Student: The target is a bacterial histidine kinase, or possibly one domain of it: MNKKRSYQSAKEVMTKKVVLIDGMATAKEAVELMRKENVESLIIKKRYAEDAFGIVNVHDFIKGVILQDKTSEEVNIFEIMTKPVIGIPANMDAKYVASFLTKVNIELAPVEENGEFIGMVSLADLILENLSF

The starting binder is a nanobody: QVQLVESGGGLVQAGGSLRLSCTASGRTSGLIIMAWFRQAPGKERDRVSAISWSDGDTWYHDSVKGRFTISRDNAKNTVYLQMNSLKPEDTAVYYCAANVRDPDDPDRTLRYWGQGTQVTVSS

Predicted complex (target, then binder):
């Protein structure tokens, strides 16, 4: 029980926008979409029902495109994504979201409710949006 | 160095089928991905399909989904592209490509290209 009669859930601290992209998109198309939608990450769509989602963030473009001395047109997102992606339960206490992200050494994850990704939660959000901090 | 040799191109009527193959030779121990690209006259070279060398995961451009199938034979370092229900707009030079981990810098990936094989689909 939080000491203020309310906890902050993953849903309450998340950024409420999830943007999806096809894995065959180029890195250029992906960055254009990120600019248009004002997001710093993308979820890569499943190709079929039993497939897993993927994720890319800004660091993936740096490592997979810039540091490879490649153009953004010659790299497809499936080449640089992390797959599978792990969803965070929407009602999980932000304290345990922080513990989980730290334990698995990731900075960002989608938030899941009723089988759908409803937002993105990051280590930064857990500090900057946490009302108990 | 990696060399890529394509085969299987040719002339076919619309609705027909072709099977392309590409064999990688040389320093292939770091092979990560093999892929097919195509370039029609006056157009940019586009990725058609790709396959991960380790797990066989496959990717397709929307324009070929359901018609083309990529597959591999790891023992022969060979990738195949089965092209069914061919259309005149599939006419292009088809290129094999390989992504190989640089043995001298494990954080880098090298891209190699074949010389291409012509596919012509007549109406």
């Amino acid at each position: 029980m939080n000491k203020k009669r309310s906890y902050q859930s993953a849903k309450e601290v998340m950024t409420k926008k999830v943007v999806l992209i096809d894995g065959m998109a180029t890195a250029k198309e992906a960055v254009e979409l990120m600019r248009k939608e004002n997001v710093e990450s993308l979820i890569i769509k499943k190709r079929y029902a039993e497939d897993a989602f993927g994720i890319v963030n800004v660091h993936d473009f740096i490592k997979g495109v810039i540091l490879q001395d490649k153009t953004s047109e010659e790299v497809n997102i499936f080449e640089i994504m992390t797959k599978p992606v792990i969803g965070i339960p929407a009602n999980m206490d932000a304290k345990y979201v922080a513990s989980f992200l730290t334990k698995v050494n990731i900075e960002l994850a989608p938030v899941e409710e009723n089988g759908e990704f409803i937002g993105m939660v990051s280590l930064a959000d857990l500090i900057l949006e946490n009302l108990s901090f | 160095q990696v060399q890529l040799v394509e085969s299987g191109g040719g002339l076919v009527q619309a609705g027909g089928s072709l099977r392309l193959s590409c064999t990688a030779s040389g320093r292939t121990s770091g092979l990560i991905i093999m892929a097919w690209f195509r370039q029609a006259p006056g157009k940019e070279r586009d990725r058609v399909s790709a396959i991960s060398w380790s797990d066989g995961d496959t990717w397709y451009h929307d324009s070929v989904k359901g018609r083309f199938t990529i597959s591999r034979d790891n023992a022969k370092n060979t990738v195949y592209l089965q092209m069914n229900s061919l259309k005149p707009e599939d006419t292009a030079v088809y290129y094999c490509a390989a992504n190989v981990r640089d043995p001298d810098d494990p954080d880098r990936t090298l891209r190699y290209w074949g010389q291409g094989t012509q596919v012509t689909v007549s109406s």

Where does it sit on the target?

Tutor: On a patch of helices and loops, where target Met24, Phe78 and Met81 offer a hydrophobic surface amid charged residues such as Arg47, Lys70, Glu79 and Lys83. All structures and outcomes here are computed predictions, with no assay behind them. Numbering runs sequentially along each chain, without an antibody scheme. The best design so far, initially the starting one, is the reference.

Student: Say whether W59V with T109N raises predicted binding.

Tutor: It doesn't; it lowers it sharply. In the reference, CDR2 Trp59 rests against target Gly23, Met24, Arg47, Phe78 and Met81, while the backbone of CDR3 Thr109 hydrogen-bonds to target Gln68. The variant has no reliable pose, so its contacts are unknown. Valine probably covers too little surface, but either edit could be responsible.

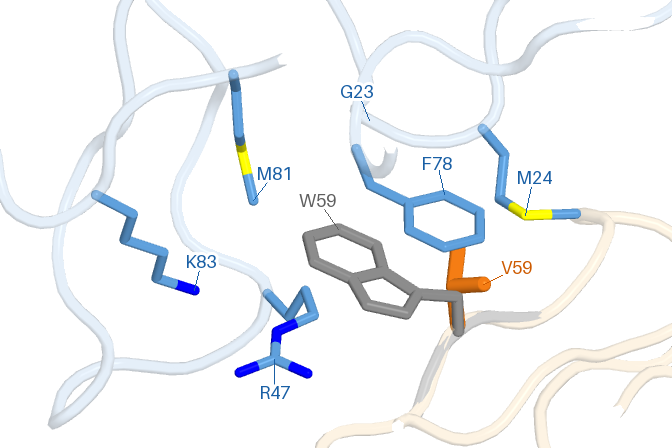
W59V is overlaid on the reference pose near target Met24, Phe78 and Met81, with the old side chain gray, the new orange and target residues blue. Dashes in these pictures mark polar contacts in a single prediction; the text follows the consensus of the predictions, so the two can differ.

Student: Can the W59Q, R108F design out-bind the reference?

Tutor: No, it is predicted to fall far short, with no clear placement. Polar glutamine replaces the broad aromatic ring. CDR3 also loses Arg108, which forms a salt bridge with target Asp69 and a hydrogen bond to the target's Leu67 backbone; a phenylalanine side chain can do neither.

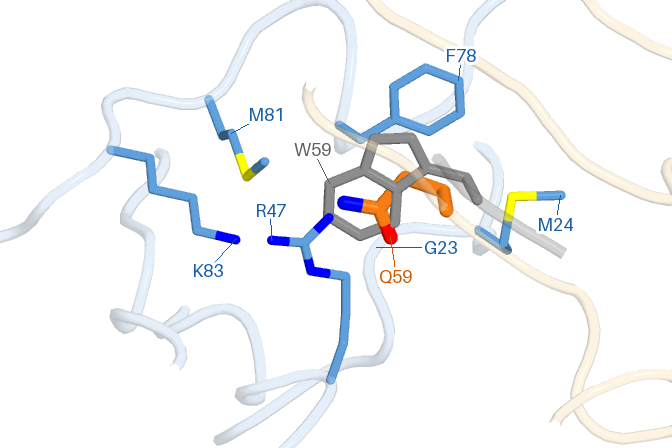
W59Q is shown beside target Met24, Phe78 and Met81.

Student: Claim: the D107I, R108K, T109S, R111L design binds better than the reference. Agree or disagree?

Tutor: Disagree; modelled binding is far worse, and the pose is uncertain. In the reference, this CDR3 stretch touches target Leu67, Gln68 and Asp69, and its Arg111 pairs with target Glu79. Leucine cannot keep that polar link, which may contribute.

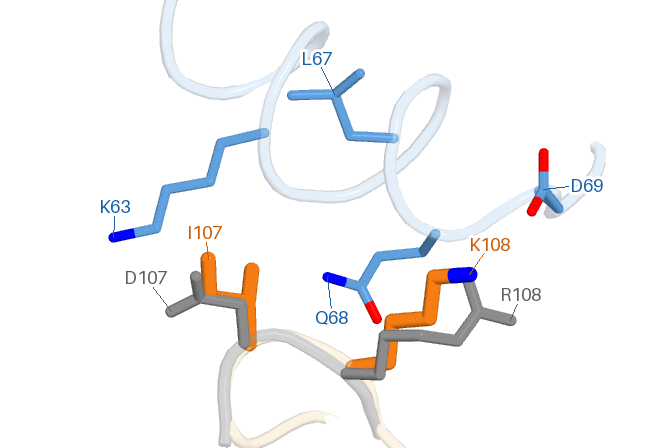
D107I and R108K are overlaid on the reference pose near target Leu67, Gln68 and Asp69.

Student: Do W59L, R108H and T109N raise predicted binding?

Tutor: They lower it greatly, leaving no dependable pose. Leucine is hydrophobic but smaller than the binder's Trp59, and histidine, short and mostly neutral, seems a poor partner for target Asp69.

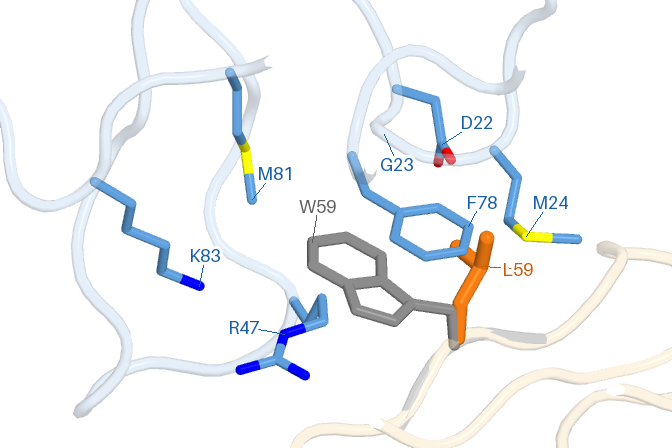
W59L is overlaid on the reference pose near target Met24, Phe78 and Met81.

Student: Can S52L, D107S and R108K together beat the reference?

Tutor: No, computed binding is much weaker. Binder Ser52 has no consistent target contact, Asp107 bonds to target Gln68 through its backbone, and lysine keeps the charge at 108. With no trustworthy new pose, the contacts don't explain this loss.

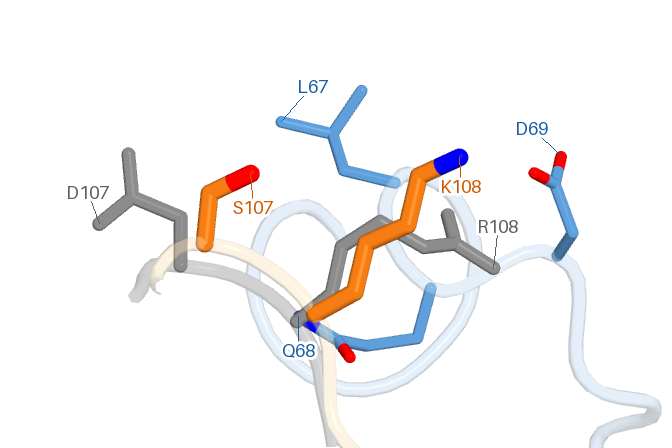
R108K and D107S are overlaid on the reference pose near target Leu67, Gln68 and Asp69.

Student: Claim: I33V, T58W, W59Q and D107N make a better binder. Agree or disagree?

Tutor: Disagree; it is expected to bind far worse and has no settled position. Binder Trp59 is lost again, while a bulky ring replaces Thr58, whose backbone bonds to target Arg47. Either could disturb CDR2, though the other edits may matter too.

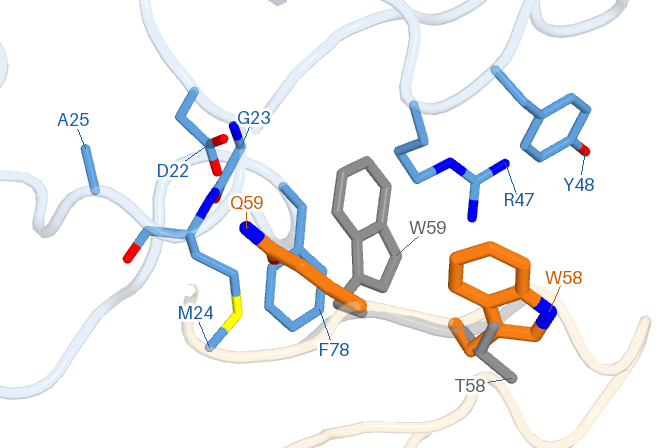
W59Q and T58W are overlaid on the reference pose near target Met24, Arg47 and Phe78.

Student: Say whether I33F with R108M raises predicted binding.

Tutor: It does. CDR1 Ile33 only grazes target Phe78 and Glu79, whereas the larger Phe33 packs against Glu79. Binder Met108 gives up arginine's links to target Leu67 and Asp69 and lies against Gln68. Added packing plausibly outweighs those losses, though neither edit can be credited alone. Both carry forward in the new reference.

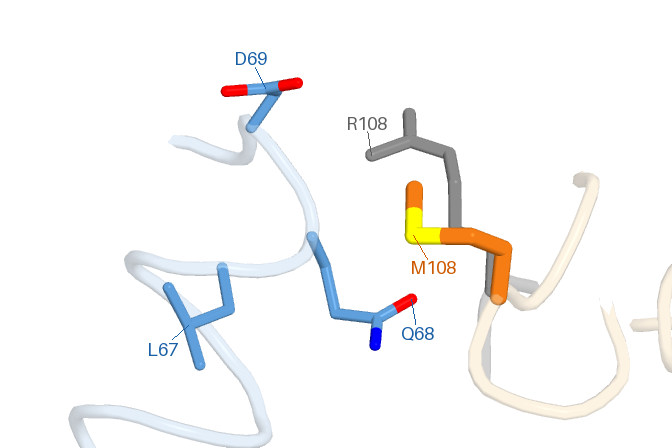
R108M is shown beside target Leu67, Gln68 and Asp69.

Student: Can the F33L, A50N, D57Q, T109A design out-bind that reference?

Tutor: No, it falls far short in the prediction, without a reliable pose. It removes the binder's Phe33 ring and the salt bridge from Asp57 to target Arg47. It also puts a larger, polar group where binder Ala50 meets target Phe78, probably an awkward fit.

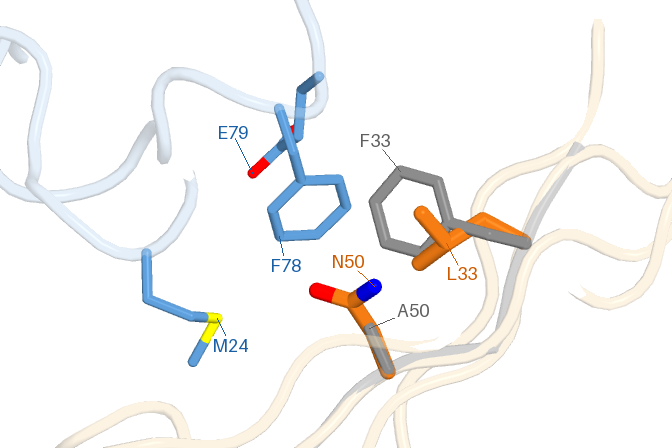
F33L and A50N are overlaid on the reference pose near target Met24, Phe78 and Glu79.

Student: Claim: D57N, T58F, D107L and M108F improve on the reference. Agree or disagree?

Tutor: Disagree; predicted binding drops steeply, and no clear pose emerges. Asparagine lacks the charge that pairs binder Asp57 with target Arg47. The other edits bring bulky hydrophobic groups near target Arg47 and Gln68, which may suit those polar residues poorly.

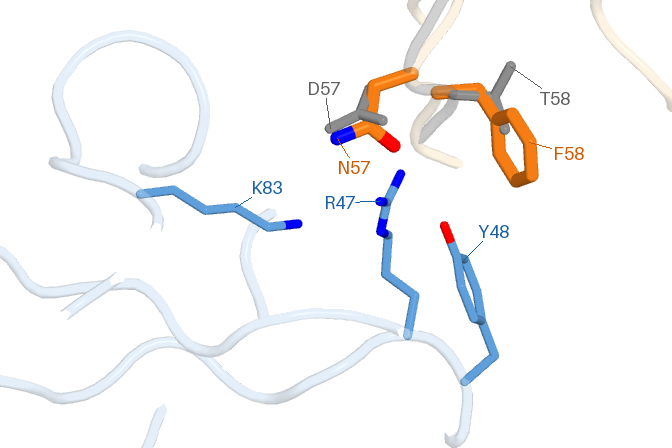
D57N and T58F are overlaid on the reference pose near target Arg47, Tyr48 and Lys83.

Student: Do F33M, A50S and D107G raise modelled binding?

Tutor: They reduce it greatly, and the placement is uncertain. The ring against target Glu79 disappears, a hydroxyl arrives by target Phe78, and glycine may loosen the backbone that bonds to target Gln68. Any of these could contribute.

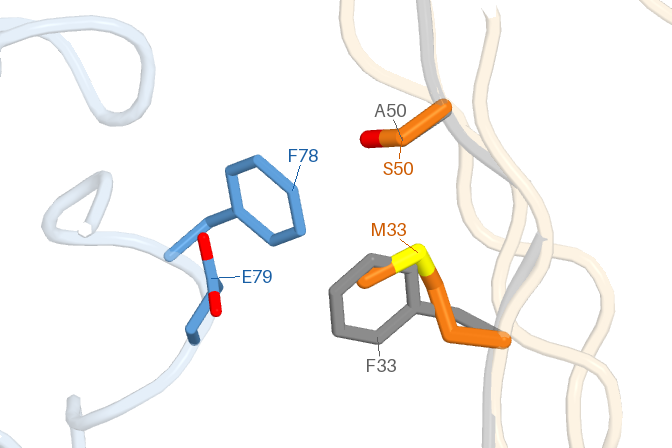
F33M and A50S are overlaid on the reference pose near target Phe78 and Glu79.

Student: Can F33M, M108N and R111N beat the reference?

Tutor: No, expected binding is far weaker, with no dependable pose. Binder Arg111 bonds to the target's Glu74 backbone and pairs with Glu79, and asparagine is neutral and probably too short to substitute. The packing from binder Phe33 and Met108 may suffer too.

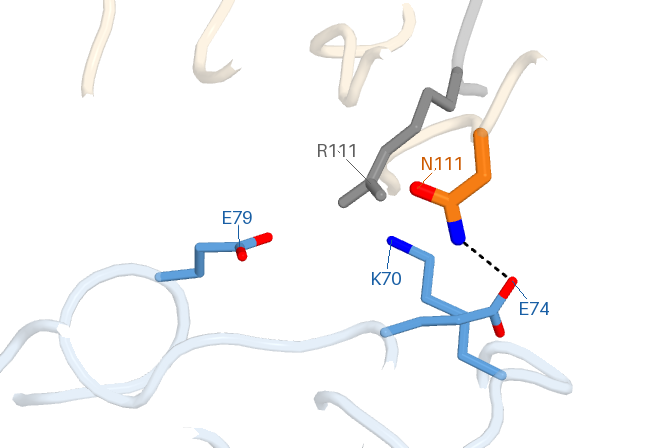
R111N is shown beside target Lys70, Glu74 and Glu79.

Student: Claim: the F33H, D107Y design is the better binder. Agree or disagree?

Tutor: Disagree; it is predicted to bind much worse and cannot be placed reliably. Histidine keeps a ring but is more polar, so it may pack less well against target Glu79. Alternatively, tyrosine may crowd the binder loop near target Gln68.

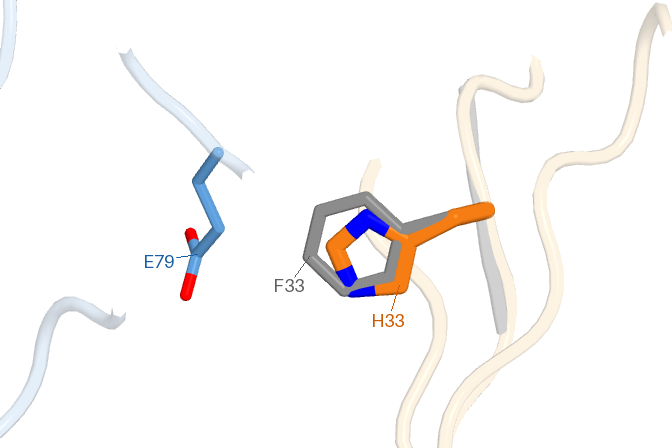
F33H is overlaid on the reference pose near target Glu79.

Student: Say whether D57E, T58D, D107S and R111Y raise predicted binding.

Tutor: They do, and this becomes the reference. Binder Asp57 pairs with target Arg47; the longer Glu57 still touches it but pairs with target Lys83. Binder Asp58 keeps its backbone bond to that arginine and adds a salt bridge, while Ser107 preserves the backbone bond to target Gln68.

Binder Tyr111 trades arginine's salt bridge with target Glu79 for a hydrogen bond, keeps the bond to the Glu74 backbone, and packs against Lys70 and Glu74. Being neutral, it probably relieves repulsion from Lys70. Elsewhere, binder Trp59 gains contact with target Ile44, and binder Thr109 bonds to target Lys70. The gain belongs to the edits as a group.

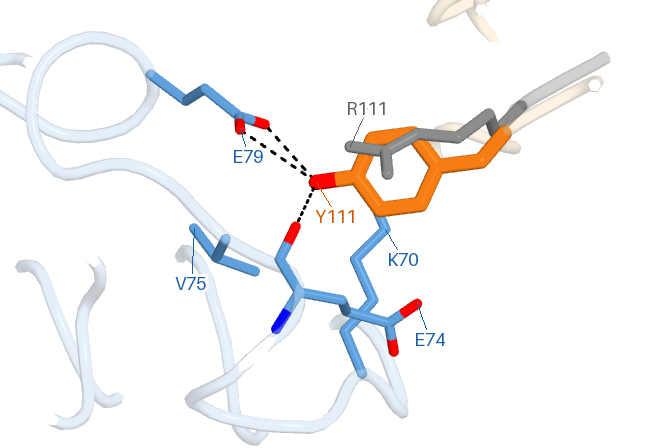
R111Y is shown beside target Lys70, Glu74 and Glu79.

Student: Can the S54D, L110P design out-bind the reference?

Tutor: No, the prediction is roughly a tie. Neither binder position touches the target consistently, before or after, which fits the flat result. The reference stays.

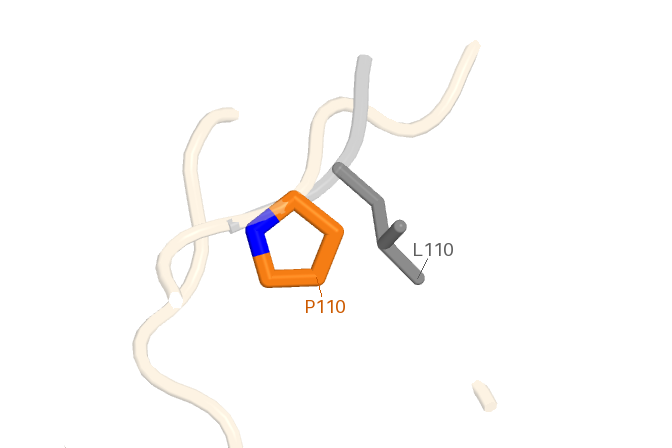
L110P is shown with no target residue near enough to draw.

Student: Claim: S54D, N99K and L110P make a better binder. Agree or disagree?

Tutor: Agree, it is predicted to bind better, and all three edits carry forward. Since the other two together make little difference, N99K appears responsible, at least in their company. CDR3 Asn99 only brushes target Lys70 and Glu79, whereas Lys99 forms a salt bridge with Glu79. That seems to outweigh the like charge of nearby target Lys70 and the loss of binder Trp59's contact with target Ile44.

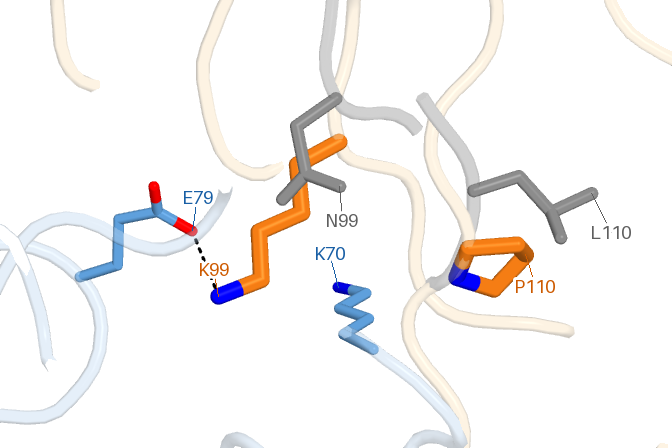
N99K and L110P are shown with target Lys70 and Glu79.

Student: Do F33L, A50Y, T109A and Y111T raise computed binding?

Tutor: They lower it sharply, leaving no trustworthy pose. The binder loses the Phe33 and Tyr111 rings around target Glu79, plus the Thr109 hydroxyl that bonds to target Gln68. Tyrosine may also be too large where binder Ala50 meets target Phe78.

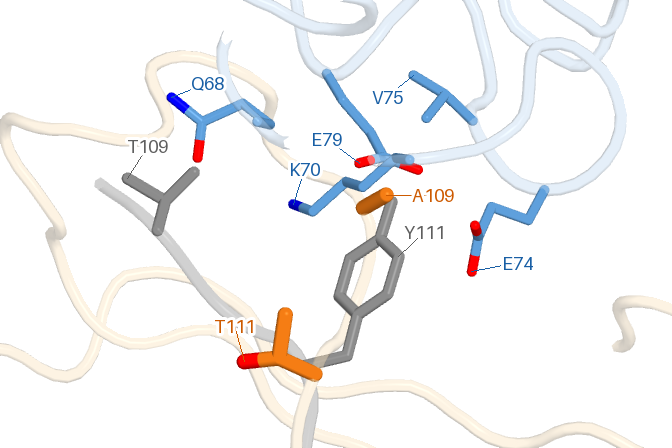
Y111T and T109A are overlaid on the reference pose near target Gln68, Lys70, Glu74 and Glu79.

Student: Can E57Q, D58E, K99D and T109S beat the reference?

Tutor: No, predicted binding falls far short, and the pose is unresolved. Glutamine cannot form the salt bridges that binder Glu57 now makes with target Arg47 and Lys83. Aspartate at binder position 99 probably repels target Glu79, though the two milder edits can't be excluded.

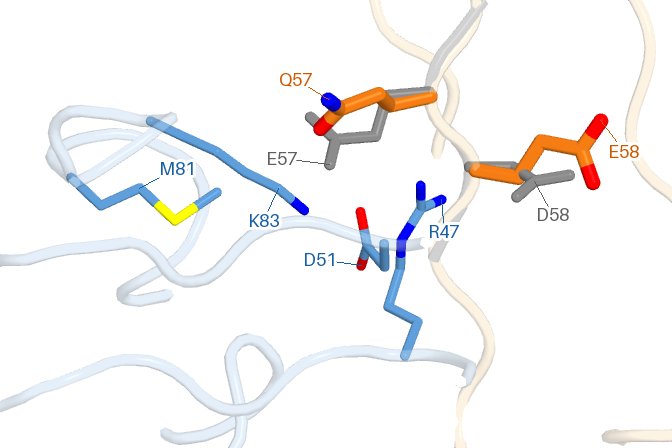
E57Q and D58E are overlaid on the reference pose near target Arg47, Asp51 and Lys83.

Student: Which design is best overall?

Tutor: The one carrying I33F, S54D, D57E, T58D, N99K, D107S, R108M, L110P and R111Y. It is predicted to bind far better than the start, with a confidently modelled interface: QVQLVESGGGLVQAGGSLRLSCTASGRTSGLIFMAWFRQAPGKERDRVSAISWDDGEDWYHDSVKGRFTISRDNAKNTVYLQMNSLKPEDTAVYYCAAKVRDPDDPSMTPYYWGQGTQVTVSS

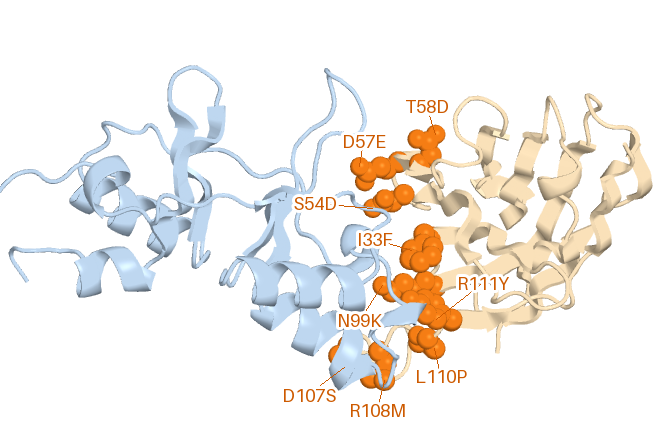
The whole final complex shows the target in pale blue, the binder in pale orange and side chains that differ from the start as orange spheres.

Student: So what does this target want from a binder?

Tutor: The predictions favor a broad aromatic Trp59 and a small Ala50 against the patch around target Phe78. The binder's own Arg47, an unedited framework residue, also packs there and pairs with target Glu79. They favor acids at binder positions 57 and 58 facing target Arg47 and Lys83, and aromatic Phe33, positive Lys99 and hydrogen-bonding Tyr111 around target Glu79. Target Gln68 is met by packing from binder Met108 and hydrogen bonds from Ser107 and Thr109.

They disfavor designs that shrink binder Trp59, enlarge Ala50, replace Phe33 or Thr109, neutralize position 57 or make position 99 acidic. Those edits always come with others, so each warning remains an inference.